Target, a YiiX/YebB-like N1pC/P60 family cysteine hydrolase from Rosenbergiella collisarenosi: MSGRSVYRGCALILGLPLLCWGNRVPPLVESGDLVFRTGDEAISSVITSMDSSGFSHVGILYLDHQQYYVIHATPAEHPGARDEVVVDTLEFFKARAKYHRVAYYHVSAPELSHRAAVNAALAQRGRPFSVLDARGIYCTELVDQAWAAAGYPLTQGRKTLHLPGATVELILPQHLIASPRLKNIAATQ
Starting binder, a 66-residue minibinder: MYKYTLEDIKDYLLFFKYYKDQKLKKIAKFRKKGGGDDDDDEIIRLLIEIIIMFVAFVMKVIQYLQ

A model of the two together, with the target as the first chain:
Amino acid sequence: MSGRSVYRGCALILGLPLLCWGNRVPPLVESGDLVFRTGDEAISSVITSMDSSGFSHVGILYLDHQQYYVIHATPAEHPGARDEVVVDTLEFFKARAKYHRVAYYHVSAPELSHRAAVNAALAQRGRPFSVLDARGIYCTELVDQAWAAAGYPLTQGRKTLHLPGATVELILPQHLIASPRLKNIAATQ
Amino acid sequence: MYKYTLEDIKDYLLFFKYYKDQKLKKIAKFRKKGGGDDDDDEIIRLLIEIIIMFVAFVMKVIQYLQ
Repeated sequence: MSGRSVYRGCALILGLPLLCWGNRVPPLVESGDLVFRTGDEAISSVITSMDSSGFSHVGILYLDHQQYYVIHATPAEHPGARDEVVVDTLEFFKARAKYHRVAYYHVSAPELSHRAAVNAALAQRGRPFSVLDARGIYCTELVDQAWAAAGYPLTQGRKTLHLPGATVELILPQHLIASPRLKNIAATQ
Repeated sequence: MYKYTLEDIKDYLLFFKYYKDQKLKKIAKFRKKGGGDDDDDEIIRLLIEIIIMFVAFVMKVIQYLQ
């Protein structure tokens, strides 16, 4: 090997860690990523009347032992349940989608931030669901607060509601989807 | 003073209709179960809340028109 070959060999050696790293296909969906749906609940028609995305609900994905779960703030969806932040299976979450309209969005952030966002969302489990009562939390607000706690606030705006005796600012699905950190994940189905 | 817009009225109407319907569904469940005294008190509370929300809506419409 001439000196030029040694020079090229050093470049190839430096490339091997990247090749091993690049042989892993990134997960299509990972913990901390977002799942949106269009629900058939009465609140869904209210949201879609104010929102242009066509989605009415969102949660944070949580992967545990190869099972997907969704952390979300929601009206009760089970008999006897309360309106609160819950953890559901992804299959249950998807089964509630009108017209099977579900979308996944990757959040462009470090893996540690993905874990931090999941942990922040889990810490809200059991908190009452409310769109208008500040003591509660609603679906987009949960997502934005969890990711803001991880250092990456997502929302690109709010809708101002001027109600009797109060001004309320709502994060709508369109305000999250507008985030430059969100990348639509093509459906594997 | 903040002057309410037509969009503000529409937004309130959307939420009023939603919360009214949720409260009426809850009342219907109490009546289906045959209702006790505690259920009657809850039904009355829900009806009062609907009336309060309706009065607030009417007041906003009046303020918008002035």

The target belongs to a large family of enzymes that use a catalytic cysteine, and the sequence here may be one domain of the full protein. The site combines three kinds of structure. Helical residues Ala42, Ile43, Val46, Ser49 and Met50 lie alongside strand residues Lys159, Leu161, His162, Leu163 and Leu170, while Asp83, Ser130, Val131, Leu132, Pro164 and Gly165 come from loops. Much of this surface is nonpolar, but Lys159 brings a positive charge and Asp83 a negative one.

The starting binder meets it mostly with its first helix. On that helix, Phe15 sits among Val46, Met50, Val131, Leu132 and Leu161, and Glu7 and Asp11 form salt bridges with Lys159. Tyr2 and Tyr4, in the loop before the helix, lie against His162. The second helix adds Ala56 and Lys60, both against Pro164.

Every structure and every binding effect described here is a computed estimate, and none has been tested at the bench.

## Trial 1: Asp8Ile/Tyr19Phe

Both substitutions fall on the binder's first helix. In the baseline, here the starting design, Asp8 rests against the target's His162 and Tyr19 against Leu132. Asp8Ile exchanges a charged side chain for a nonpolar one; Tyr19Phe keeps the ring and removes its hydroxyl.

Predicted affinity falls sharply, and the baseline stays. The model gives no trustworthy placement for the variant, so its contacts cannot be read. Loss of the acidic group beside His162 may contribute, but the pair was tested together and neither change can be blamed alone.

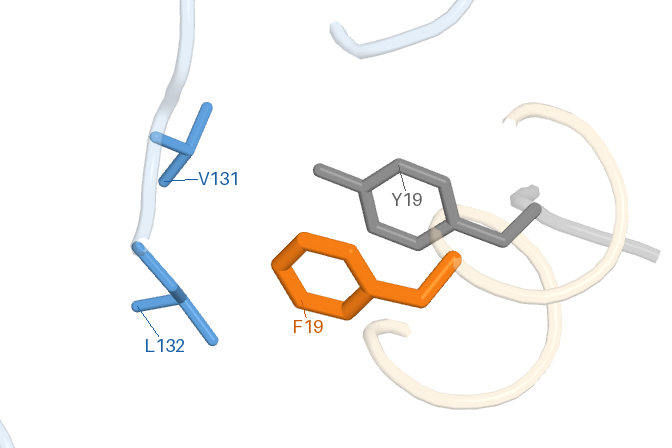
Close-up of Tyr19Phe near the target's Val131 and Leu132, with the old side chain in gray, the new one in orange and target residues in blue. Each close-up shows one of several predicted models, with close polar atoms joined by dashes; the text counts only contacts that most of the models share.

## Trial 2: Gln22Lys/Phe57Leu

Gln22, toward the end of the first helix, only grazes the target's Ala42. Phe57, on the second helix, has no lasting contact with the target. The substitutions put a positive charge at position 22 and a smaller nonpolar side chain at position 57.

The variant is more likely to bind, by the model, and becomes the new baseline. Lys22 now comes lightly within reach of the target's Asp83, while Leu57 still makes no steady contact. Attraction between opposite charges is a plausible source of the gain, though the trial does not separate it from any effect of Leu57 within the binder.

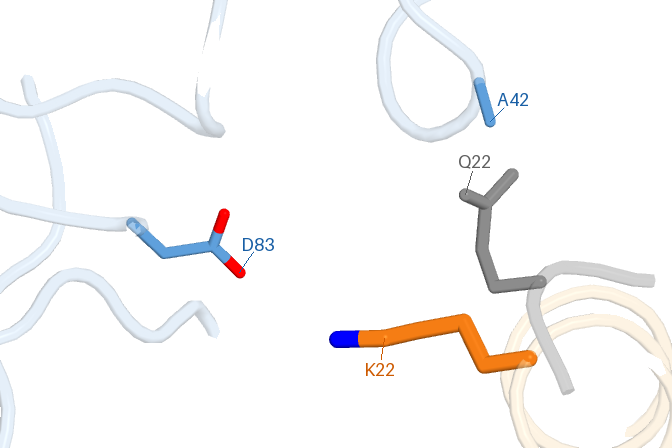
Close-up of Gln22Lys with the target's Ala42 and Asp83.

## Trial 3: Asp11Glu

Asp11 lies on the face of the first helix that meets the target, where it forms a salt bridge with Lys159 and also rests on Leu161. Glutamate carries the same negative charge on a side chain one carbon longer.

This is expected to be a weaker binder than the baseline, which is kept. No reliable pose emerges, so the fate of the salt bridge is unknown. Since the charge is unchanged, the extra length is the likeliest difference to matter.

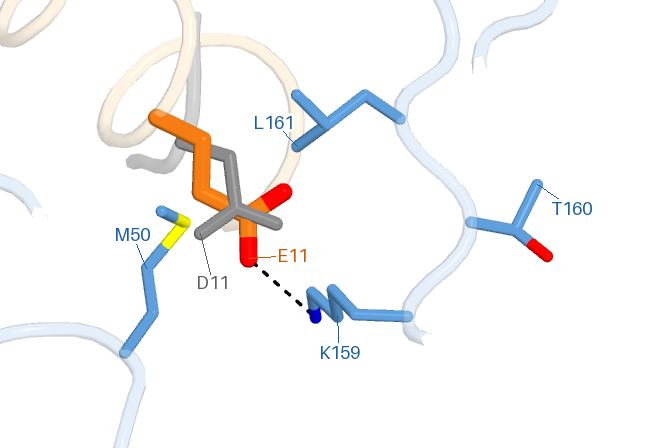
Close-up of Asp11Glu with the target's Met50, Lys159, Thr160 and Leu161.

## Trial 4: Phe15Tyr

Phe15 has the widest set of contacts of any binder residue: Val46 and Met50 from the target's helices, Val131 and Leu132 from a loop, and Leu161 from a strand. Tyrosine keeps the aromatic ring and adds a hydroxyl.

The result is a large predicted loss, and the baseline is unchanged. The model cannot place the variant with confidence. A likely reason is that the added polar group is poorly suited to such nonpolar surroundings.

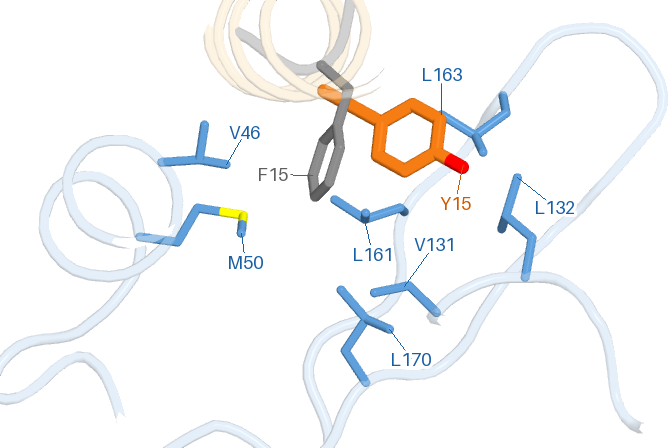
Close-up of Phe15Tyr with the target's Val46, Met50, Val131, Leu132, Leu161, Leu163 and Leu170.

## Trial 5: Tyr2Phe/Ala56Val

In the baseline, Tyr2 sits in the N-terminal loop, where it both hydrogen-bonds to His162 and lies against it. Ala56, on the second helix, touches Pro164. Tyr2Phe removes a hydroxyl, and Ala56Val adds bulk.

Predicted affinity decreases, so neither substitution is carried forward. With no dependable pose, the new contacts remain unknown. Phenylalanine's side chain cannot hydrogen-bond as tyrosine's can, which may explain part of the loss, but the larger residue at position 56 could be equally responsible.

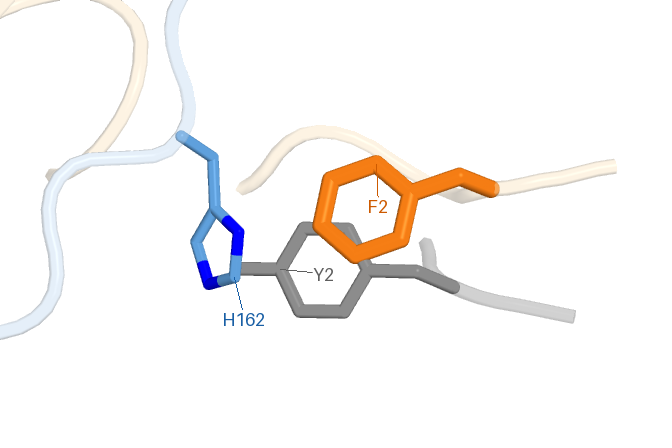
Close-up of Tyr2Phe beside the target's His162.

## Trial 6: Tyr4Pro

Tyr4 is in the same N-terminal loop and makes only light contact with His162 in the baseline. Proline replaces its large aromatic side chain with a small, rigid ring.

Predicted affinity is essentially unchanged, and the baseline stays. Pro4 has no steady contact with the target, and the hydrogen bond between the neighboring Tyr2 and His162 disappears as well. Tyr4 had little contact to lose, which fits the flat result; it also suggests that the Tyr2 hydrogen bond is not decisive by itself.

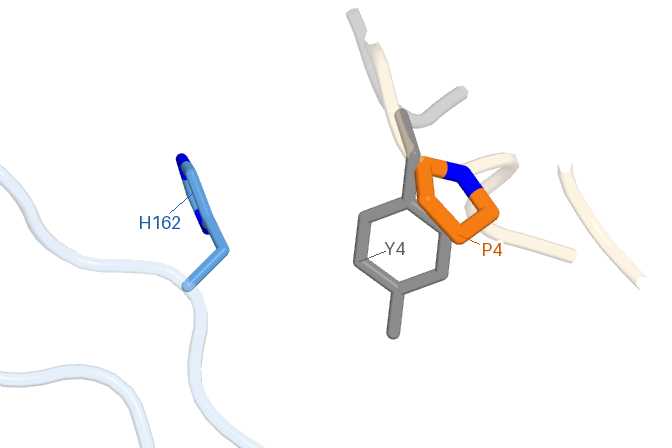
Close-up of Tyr4Pro near the target's His162.

## Trial 7: Asp11Glu/Tyr12Phe

Here the Asp11Glu substitution returns with a neighboring change. Asp11 pairs with Lys159 and rests on Leu161; Tyr12, next along the first helix, lies against Pro164. Tyr12Phe keeps the ring but not the hydroxyl.

The double variant is less likely to bind, by the model, and the baseline holds. This time the contacts are visible. Glu11 keeps the salt bridge and reaches Met50 as well as Leu161, while Phe12 touches both Leu163 and Pro164. Elsewhere, however, Glu7 loses its salt bridge with Lys159, and Leu14 leaves Ser49. The lost charge pairing at Glu7 may outweigh the local gains, though the two substitutions cannot be separated here.

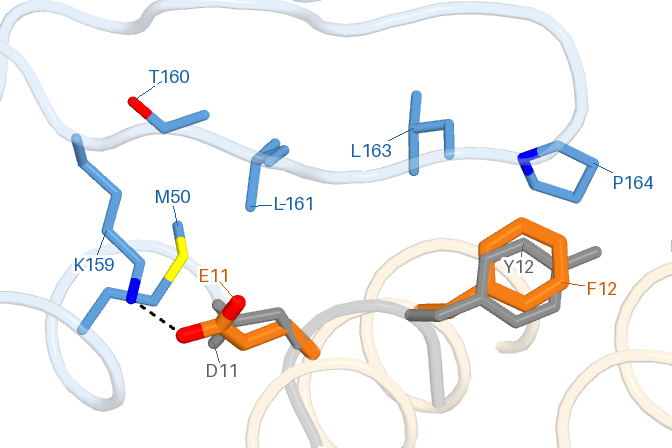
Close-up of Asp11Glu/Tyr12Phe with the target's Met50, Lys159, Thr160, Leu161, Leu163 and Pro164.

## Trial 8: Tyr18Leu

Tyr18, farther along the first helix, lies against Ala42 and Ile43 on the target. Leucine is also able to make nonpolar contacts, but it is smaller and has no aromatic ring.

A predicted loss follows, and Tyr18 remains in the baseline. The variant's pose is too uncertain to show what leucine touches. The smaller side chain probably covers less of this nonpolar patch.

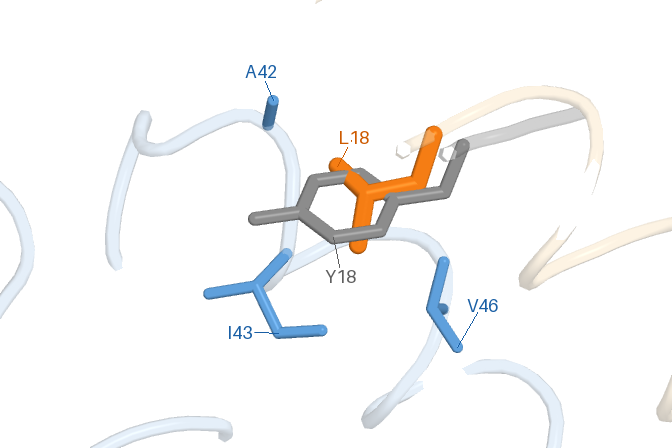
Close-up of Tyr18Leu with the target's Ala42, Ile43 and Val46.

## Trial 9: Leu14Phe/Phe15Tyr

Two adjacent residues on the first helix change together. Leu14 touches Val46 and Ser49, while Phe15 occupies its broad nonpolar setting of Val46, Met50, Val131, Leu132 and Leu161. Leu14Phe adds size and a ring; Phe15Tyr adds a hydroxyl, as in trial 4.

Predicted affinity drops steeply, leaving the baseline in place. The model finds no credible arrangement for either new side chain. Phe15Tyr was already very unfavorable alone, so a polar group at position 15 could account for much of this; the separate effect of Leu14Phe stays unknown.

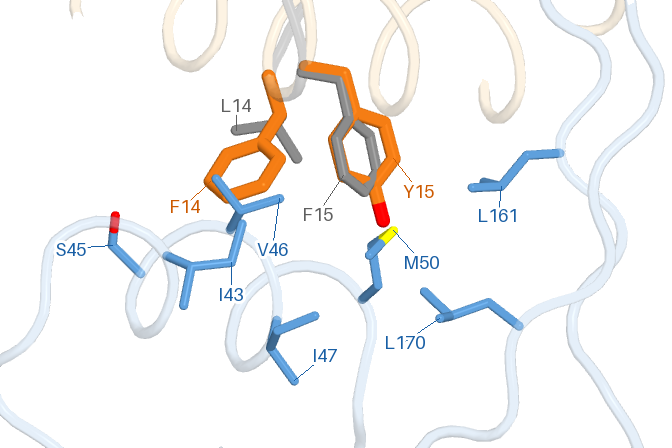
Close-up of Leu14Phe/Phe15Tyr, laid onto the earlier design's pose, with the target's Ile43, Ser45, Val46, Ile47, Met50, Leu161 and Leu170.

## Trial 10: Asp8Glu/Asp11Tyr

Both acidic residues are on the first helix. Asp8 rests against His162, and Asp11 combines its salt bridge to Lys159 with contact on Leu161. Asp8Glu lengthens the side chain and retains its charge, whereas Asp11Tyr replaces a charge with a bulky aromatic ring.

The pair is expected to be a much weaker binder, and the baseline is retained. No confident contacts can be assigned. Removing the negative charge that pairs with Lys159, and adding bulk in its place, may both hurt, but the contribution of Asp8Glu is not isolated.

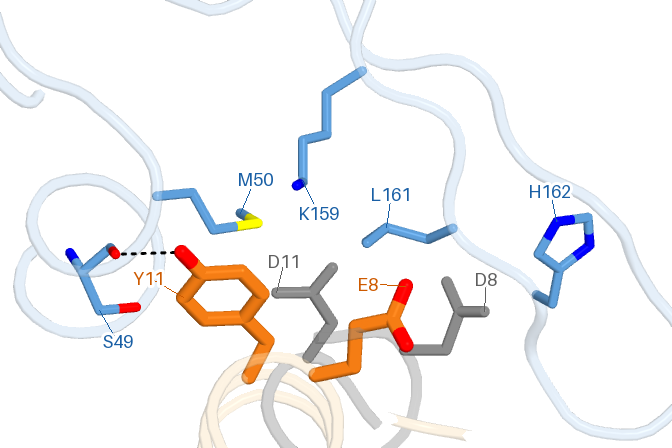
Close-up of Asp8Glu/Asp11Tyr with the target's Ser49, Met50, Lys159, Leu161 and His162.

## Trial 11: Tyr19Ile

Tyr19 of the first helix lies on Leu132. Isoleucine preserves nonpolar character in a smaller side chain without a ring.

By the model's estimate, affinity falls, and the baseline is not replaced. Ile19 makes no lasting contact with the target. On the second helix, Lys60 also loses the hydrogen bond from its side chain to the backbone of His162. The simplest inference is that isoleucine is too small to replace tyrosine's contact with Leu132.

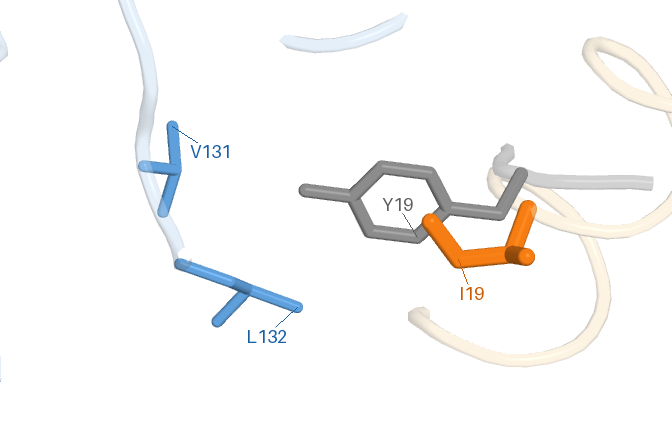
Close-up of Tyr19Ile with the target's Val131 and Leu132.

## Trial 12: Asp8Leu/Tyr18Ile

This trial changes two first-helix positions seen before. Asp8 lies against His162, and Tyr18 against Ala42 and Ile43. Leucine removes the charge at position 8, and isoleucine removes the aromatic ring at position 18.

The model predicts a large loss of affinity, so both original residues stay. It offers no pose firm enough to interpret. Reduced coverage at position 18 is one plausible cause, in keeping with the loss from Tyr18Leu, and the missing charge at position 8 is another.

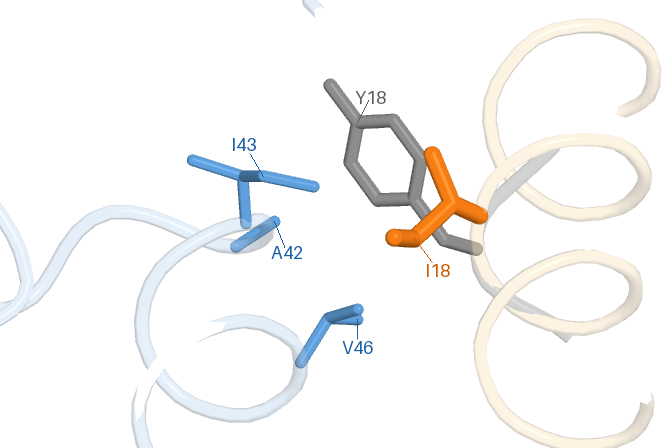
Close-up of Tyr18Ile, laid onto the earlier design's pose, with the target's Ala42, Ile43 and Val46.

## Trial 13: Lys60Met

Lys60 is on the second helix. Its side chain hydrogen-bonds to the backbone of His162 and lies along Pro164. Methionine is similarly long and flexible but uncharged, so it cannot replace that hydrogen bond.

Predicted affinity rises substantially, and Lys60Met joins the baseline. Met60 keeps the contact with Pro164. The hydrogen bond from Lys60 is gone, as is the one between Tyr2 and His162. An uncharged side chain may suit the nonpolar surface of Pro164 better, but the contacts alone do not explain so large a gain.

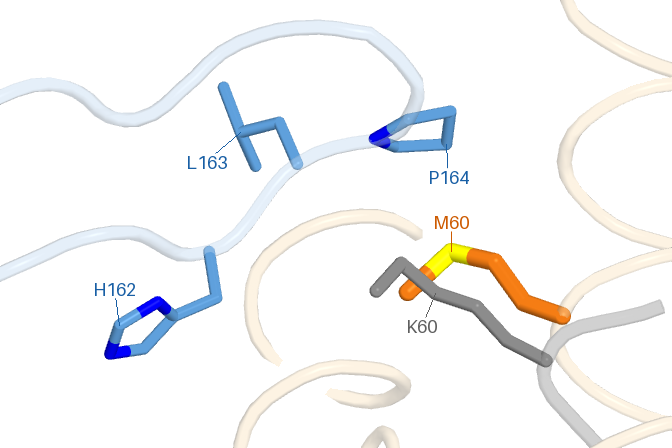
Close-up of Lys60Met with the target's His162, Leu163 and Pro164.

## Trial 14: Asp11Ile

Asp11 is tested once more, still holding its salt bridge with Lys159 and its contact with Leu161. Isoleucine gives up the charge for a branched nonpolar side chain.

The model sees no meaningful difference in binding, and the baseline stands. Ile11 rests on Met50 and Leu161. In exchange, the salt bridge is lost, along with contacts from Asp8 to His162, Leu14 to Ser49 and Tyr18 to Val46. New nonpolar contact may roughly offset those losses.

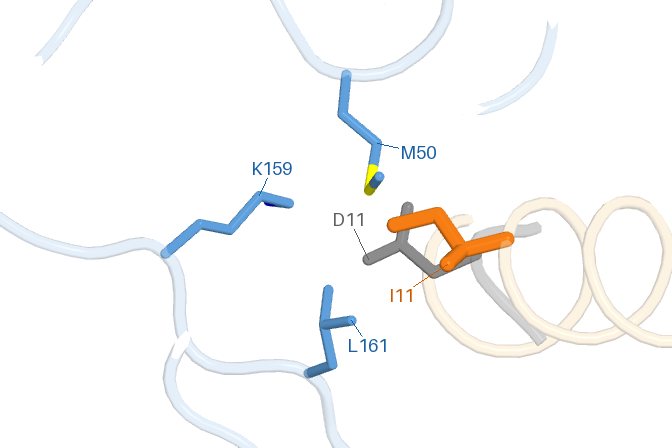
Close-up of Asp11Ile with the target's Met50, Lys159 and Leu161.

## Trial 15: Phe15His

Phe15 still sits among Val46, Met50, Val131, Leu132 and Leu161. Histidine also has an aromatic ring, but a smaller and more polar one.

A severe predicted loss results, and Phe15 is kept. The variant has no reliable pose. As with tyrosine, added polarity is a likely problem in this nonpolar setting.

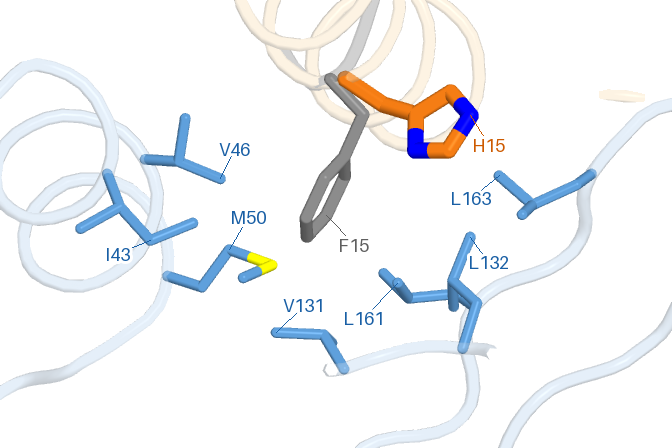
Close-up of Phe15His with the target's Ile43, Val46, Met50, Val131, Leu132, Leu161 and Leu163.

## The overall best design

The best design is the baseline from trial 13, which carries Gln22Lys/Phe57Leu and Lys60Met. It is predicted to bind far better than the starting design, and its modeled interface is confident, now including a salt bridge between Lys22 and the target's Asp83.

Best binder: MYKYTLEDIKDYLLFFKYYKDKKLKKIAKFRKKGGGDDDDDEIIRLLIEIIIMFVALVMMVIQYLQ

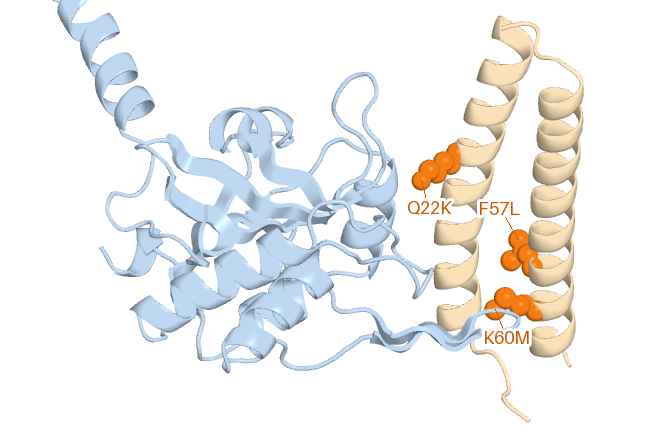
The whole final complex, with the target in pale blue, the binder in pale orange and the side chains that differ from the start shown as orange spheres.

## What this target wants from a binder

The predictions favor a first helix that fills the target's nonpolar surface with well-matched side chains. Position 15 is the clearest case: phenylalanine suits the group formed by Val46, Met50, Val131, Leu132 and Leu161, while tyrosine and histidine are both strongly disfavored. Large aromatic residues also look best at positions 18 and 19. Leucine at 18 and isoleucine at 19 each weaken predicted binding when tested alone.

Charge helps where it has a partner. Lys22 can pair with Asp83, although its benefit was never separated from Phe57Leu. Glu7 and Asp11 pair with Lys159, yet position 11 is not simply a demand for negative charge: isoleucine is tolerated there, while glutamate is worse. Aspartate is the safer choice at position 8, but every alternative was tried alongside another substitution, so that advice is tentative.

On the second helix, an uncharged, flexible methionine at position 60 is strongly favored over lysine against Pro164, even at the cost of a hydrogen bond. The N-terminal loop is less clear. Tyr4 appears replaceable, and keeping Tyr2 and Ala56 is prudent because their joint replacement lowers predicted affinity. Above all, the model advises against placing polar groups at position 15, shrinking the aromatic residues at 18 and 19, or judging a change by its hydrogen bonds alone.